Target, DUF2958 domain-containing protein from Halarsenatibacter silvermanii: MQLLTGEMRERLPTPEEIREEDDPKALAKFFHPTSGWSWYATAFDPEREIFLGLVDGQFLEYGTFSLAELEKASGALGLGVERDRFFDPLPISKLREKLERGEHV

Starting minibinder: NLNYTDEEAYEIIKKAMSLYEEAERTGSPEILKEAVEYFILFLKAYDIDAETLEEKRKSYTSEQLSTVMKNAGQQNFESFKGYVERKKAAQ

The predicted pose of the binder on its target:
């Protein structure tokens, strides 16, 4: 599966464009089909190919993750990271609340 | 070219999850394998990459198949359910 489409490259703001936003929107979701890890992108730096967003893994952390890391990720079962084609964008504050309650996003 | 409607695809993933729940109740590896087959059908209906799962599932243990349904199956079901509900509310 292509994780970052041309449409997404045009739709995702750069980190600089949202630097001053207190509550940016999560616009894309990636997930690993067996580990339970998820990544939520608020921005993408096209020159470095690095996302900015929320990572739901061992803990819930806001930070950076690269396209290359997502493309290389493989779990114990040999399955790769997927893009959630049905993800409904929402502000990071709401996303964090839902994830902390164990709600699906 | 798979020509499932959203409603047909929803019935497929619901069947996959219903079979998974039954497999957990009964401990049946055969029912669990069937759940995974319906889940693969759902992925193909939406051109979601099922190729690796379709190849590797043949070597998975029952515990590994259960992990697929618990994580990937549940994620896809909840996301698609939300999508269908939002689409229906917008009409």

All structures and outcomes here are model-based predictions, and none has been tested experimentally.

## Mutant 1: F80W

The F80W mutant is set against the starting design, and its predicted binding is far weaker. Binder F80, in helix 4, rests against target F86, whereas with W80 the binder cannot be placed reliably on the target. The larger indole may not fit there. F80 stays.

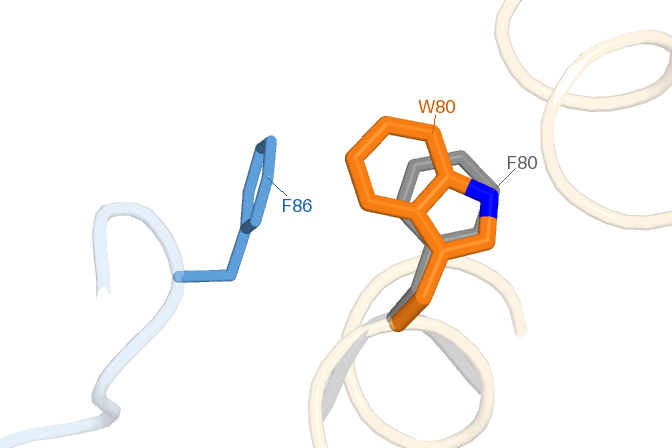
F80W beside target F86, with the old side chain gray, the new one orange and the target residue blue. Each close-up shows one of several predicted models, with close polar atoms joined by dashes; some don't hold up in repeat predictions, and the text doesn't count them.

## Mutant 2: N76W

In the presence of N76W, predicted binding appears enhanced. Binder N76, in helix 4, only grazes target F31. W76 lies against target F31, E82, D84, R85 and F86 and hydrogen-bonds to E82, though binder S79 loses a hydrogen bond to target H104. The indole probably fills space that asparagine leaves empty, while its NH suits the acidic neighbor. The change is kept.

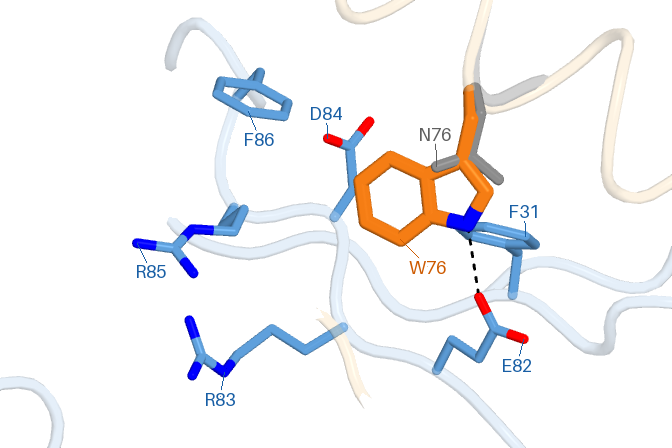
N76W among target F31, E82, R83, D84, R85 and F86.

## Mutant 3: Q64K

Flagging Q64K: predicted to be looser than the best design so far. Both glutamine and lysine at this helix 4 position touch target L77, so the contacts do not explain the loss. A full positive charge may be less welcome beside leucine than a neutral amide. Q64 stays.

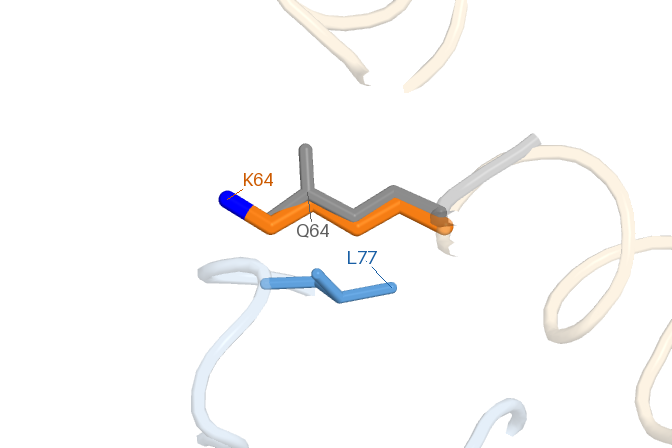
Q64K next to target L77.

## Mutant 4: I48W

Set against the best design so far, I48W is computed to bind less well. Binder loop residue I48 touches target M1 and R85, while W48 touches R85 and F86. Binder S79 regains its bond to target H104, but target R85 loses both its hydrogen bond with the binder's Y46 backbone and its contact with W76. The bulky ring seems to unsettle its neighbors, and the change is dropped.

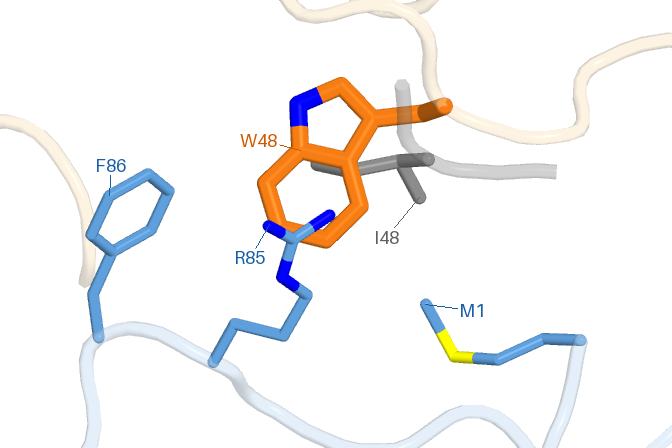
I48W with target M1, R85 and F86.

## Mutant 5: T52F

With T52F present, modelled binding appears diminished. Binder T52, in helix 3, sits against target L79. F52 also reaches target G78, and the bond from binder S79 to target H104 returns, but binder K56 loses its own contact with G78. The ring may simply displace a useful neighbor. T52 stays.

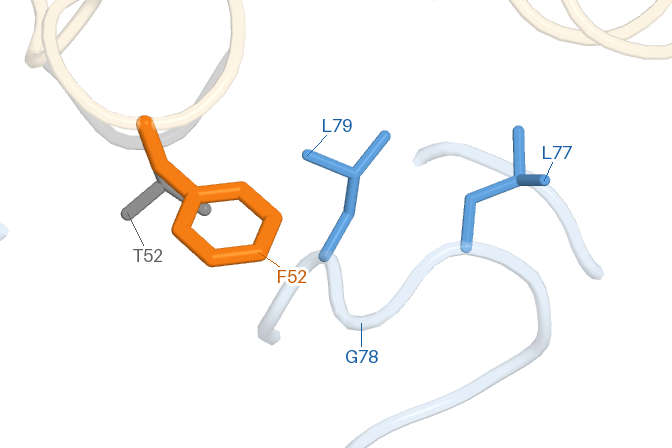
T52F beside target L77, G78 and L79.

## Mutant 6: D47R and D49Y

Flagging D47R with D49Y: expected to be looser than the best design so far. In this binder loop, D47 brushes target R85, and R47 finds no lasting partner. Y49 still touches target M1 but lacks the hydrogen bond that D49 makes to its backbone. That loss, or the more positive charge near R85, could be responsible. Neither change is kept.

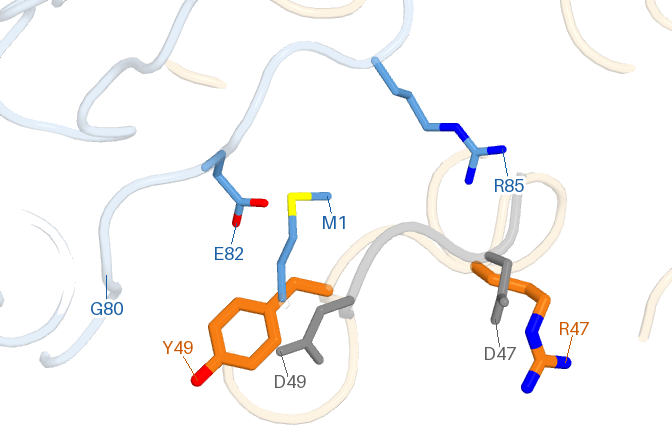
D47R and D49Y with target M1, G80, E82 and R85.

## Mutant 7: T67I and N71Y

The T67I and N71Y mutant is compared with the best design so far, and its predicted binding is superior. In binder helix 4, I67 keeps threonine's contact with target T34. Y71 gives up asparagine's hydrogen bond to the T34 backbone but spreads across target T34, S35 and G36. Broader, less polar coverage of this loop plausibly outweighs the lost bond, although neither change is tested alone. Both are carried forward.

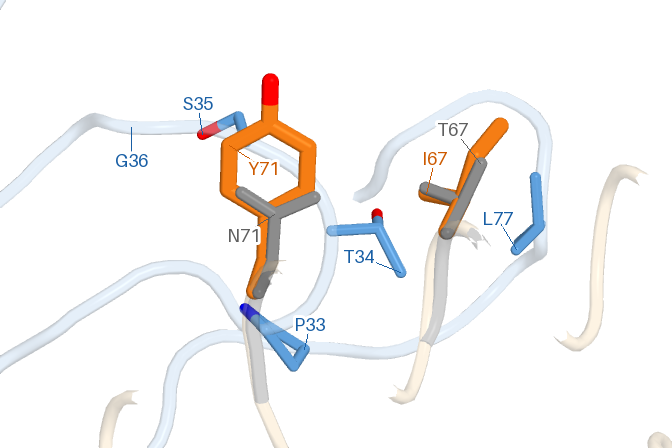
T67I and N71Y with target P33, T34, S35, G36 and L77.

## Mutant 8: L53I

In the presence of L53I, predicted binding appears greatly diminished. Either isomer at this helix 3 position touches target L79. Elsewhere, however, binder D49 loses its hydrogen bond and packing with target M1, and binder K56 leaves target G78. Isoleucine branches closer to the backbone, which may shift this whole stretch of the binder. L53 stays.

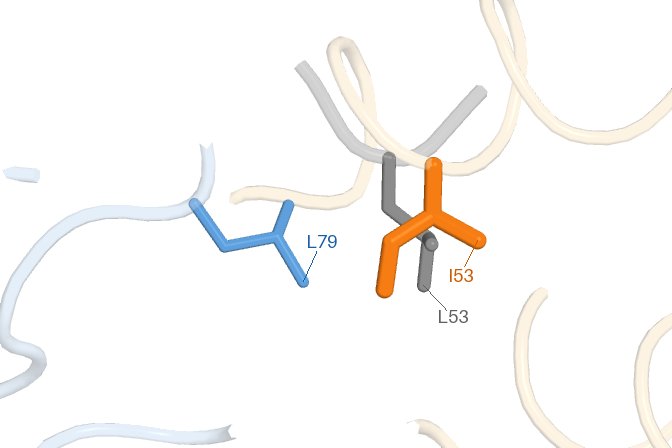
L53I against target L79.

## Mutant 9: Q64L and W76F

Flagging Q64L with W76F: predicted to be much looser than the best design so far. Binder Q64 touches target L77 and W76 covers the patch around target F31 and E82, but the mutant yields no trustworthy bound arrangement. Phenylalanine is smaller and cannot donate a hydrogen bond to E82, which makes it a suspect, though L64 may also contribute. Both changes are dropped.

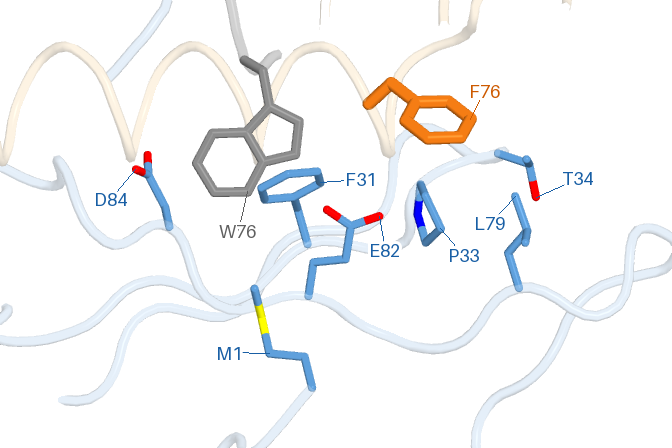
W76F, laid onto the earlier design's pose, near target residues including F31, P33, E82 and D84.

## Mutant 10: F80Y

Set against the best design so far, F80Y has inferior predicted binding. Binder Y80 meets target F86 just as F80 does, so the contacts offer no explanation. Taken with F80W, the result suggests that this site has little tolerance for extra bulk or polarity on the ring. F80 stays.

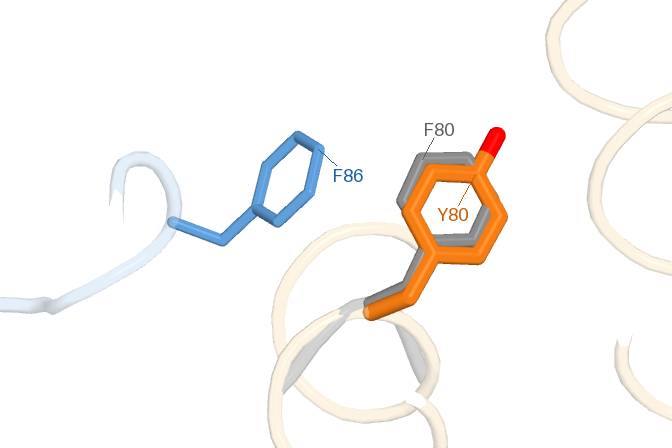
F80Y beside target F86.

## Mutant 11: D47S

With D47S present, computed binding appears unaffected. Aspartate and serine in this binder loop both make only glancing contact with target R85. The negative charge therefore seems to contribute little, despite the nearby arginine. D47 is retained.

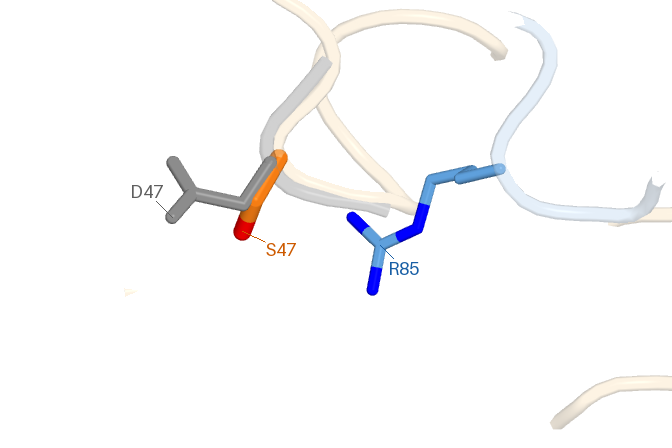
D47S near target R85.

## Mutant 12: K56R and Y60L

Flagging K56R with Y60L: modelled as looser than the best design so far. Binder loop residue Y60 leans on target L77 and hydrogen-bonds to its backbone, while L60 hardly reaches it. In helix 3, R56 bonds to that backbone but gives up lysine's contact with target G78, and binder L53 comes off target L79. The replacement bond apparently cannot make up for the lost packing. Neither change is kept.

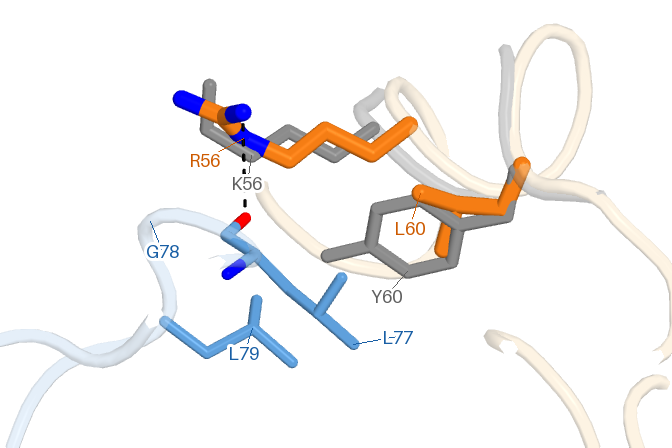
K56R and Y60L along target L77, G78 and L79.

## Mutant 13: Y71E and R86H

The Y71E and R86H mutant is set against the best design so far, and its predicted binding is far inferior. Binder E71 touches target T34 but no longer S35 or G36. Further along helix 4, binder R86 forms a salt bridge with target D88 and a hydrogen bond to the target F86 backbone, whereas the shorter, mostly neutral H86 merely skims D88.

Binder I48 also leaves target M1, although S79 gains contact with target F86 and a bond to H104. Either change could account for the decline, and both are dropped.

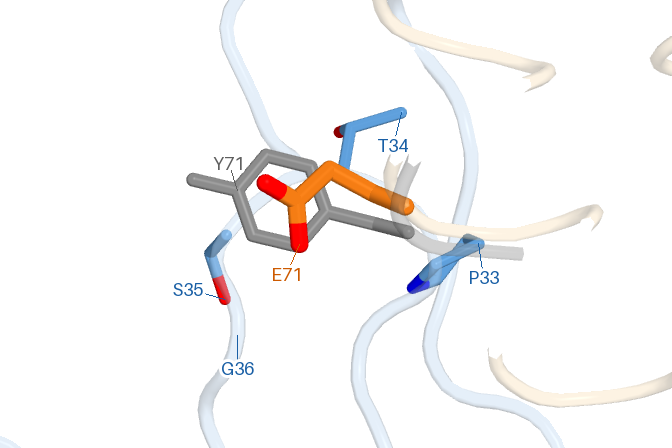
Y71E beside target P33, T34, S35 and G36.

## Mutant 14: T52S and S79T

In the presence of T52S and S79T, predicted binding appears diminished. Binder T79, in helix 4, preserves serine's hydrogen bonds with target D84 and H104 and adds packing against D84 and F86. Binder S52, lacking threonine's methyl, scarcely meets target L79. Binder L53 also loses L79, and I48 loses target M1. Poorer packing along helix 3 is a plausible cause, but crowding by T79 is not excluded. T52 and S79 stay.

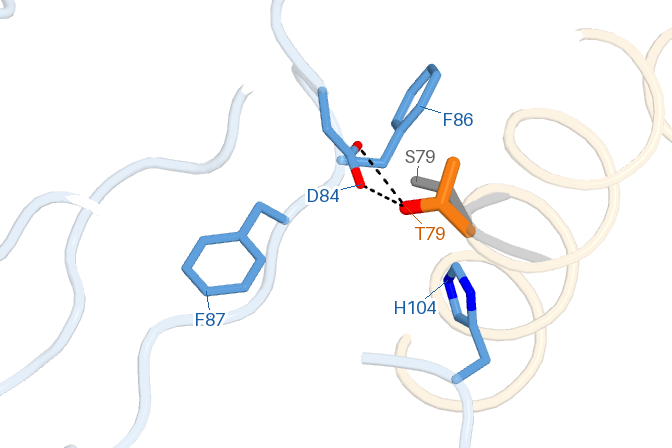
S79T with target D84, F86, F87 and H104.

## Mutant 15: Y46A

Flagging Y46A: predicted to be tighter than the best design so far. This helix 2 position keeps its backbone hydrogen bond to target R85 but loses the ring's contact with target F86. Binder I48 comes away from target M1 and R85, and W76 from R85. Since contacts are only lost, they do not explain the gain, though removing the ring may relieve crowding. A46 is carried forward.

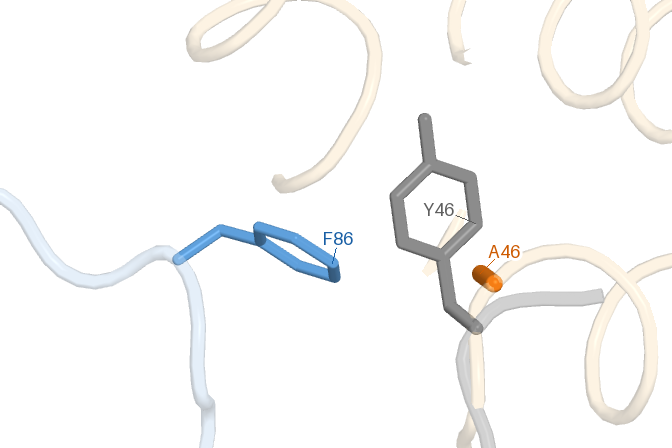
Y46A next to target F86.

## Mutant 16: A46N

Set against the best design so far, A46N is indistinguishable in predicted binding. Binder N46 retains the backbone bond to target R85 and restores contact with target F86. As with tyrosine, touching F86 from here seems to bring no net benefit. A46 stays.

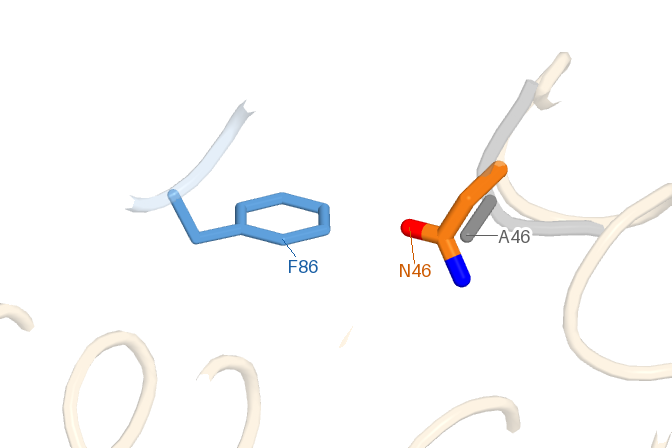
A46N next to target F86.

## Mutant 17: S79R

With S79R present, modelled binding appears sharply diminished. Binder S79 hydrogen-bonds to target D84 and, through its backbone, to H104, but R79 gives no dependable complex. Although arginine could in principle pair with D84, it is probably too long for a site that serine fits. S79 stays.

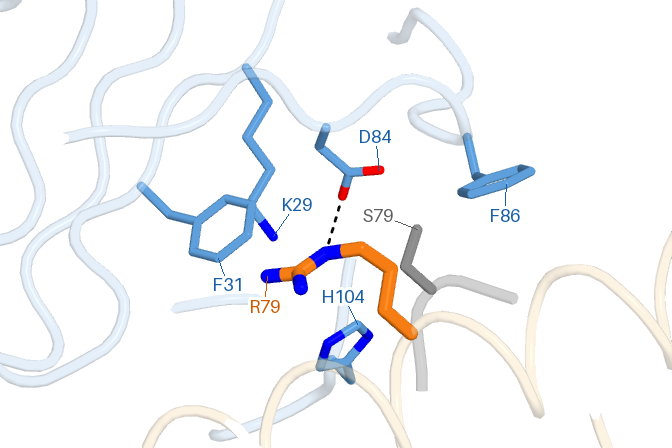
S79R among target K29, F31, D84, F86 and H104.

## Final design and target preferences

The best design overall carries Y46A, T67I, N71Y and N76W. It is predicted to bind far better than the starting design, and its interface is modelled with confidence.

Final sequence: NLNYTDEEAYEIIKKAMSLYEEAERTGSPEILKEAVEYFILFLKAADIDAETLEEKRKSYTSEQLSIVMKYAGQQWFESFKGYVERKKAAQ

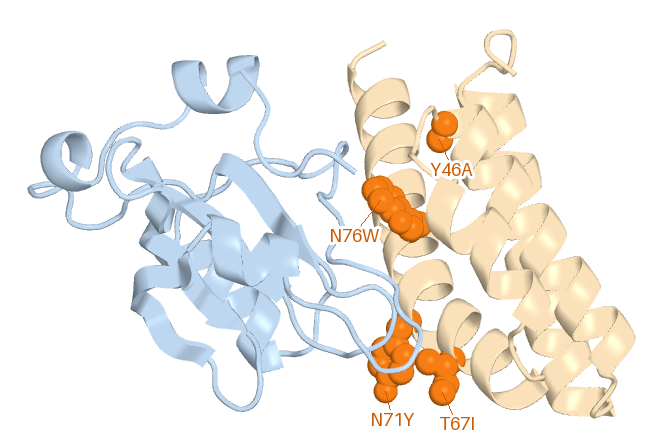
The final complex, with the target pale blue, the binder pale orange and side chains that differ from the start as orange spheres.

The predictions favor an interface carried mainly by binder helix 4. Position 76 suits tryptophan, which covers target F31 and its surroundings while bonding to E82. I67 and Y71 are favored as a pair over the target loop at T34. Binder position 80 prefers phenylalanine against target F86, and position 79 a small hydrogen-bonding serine at D84. The best design also retains the long, positive R86 reaching target D88. Binder A72 and Q75 bond to target P33 and K29, respectively, but are never varied.

Along target L77 to L79, the predictions favor keeping binder T52, L53, K56, Y60 and Q64, which combine close packing with a hydrogen bond to the target backbone. I48 and D49 are likewise retained in the preceding loop. Position 46 does better with alanine or asparagine than with tyrosine, and position 47 accepts aspartate or serine.

The predictions disfavor large rings at binder positions 48 and 52, isoleucine at 53, lysine at 64, arginine at 79, and tyrosine or tryptophan at 80. Added bulk appears to help where it covers unused target surface, and to hurt where it disturbs neighbors that already fit.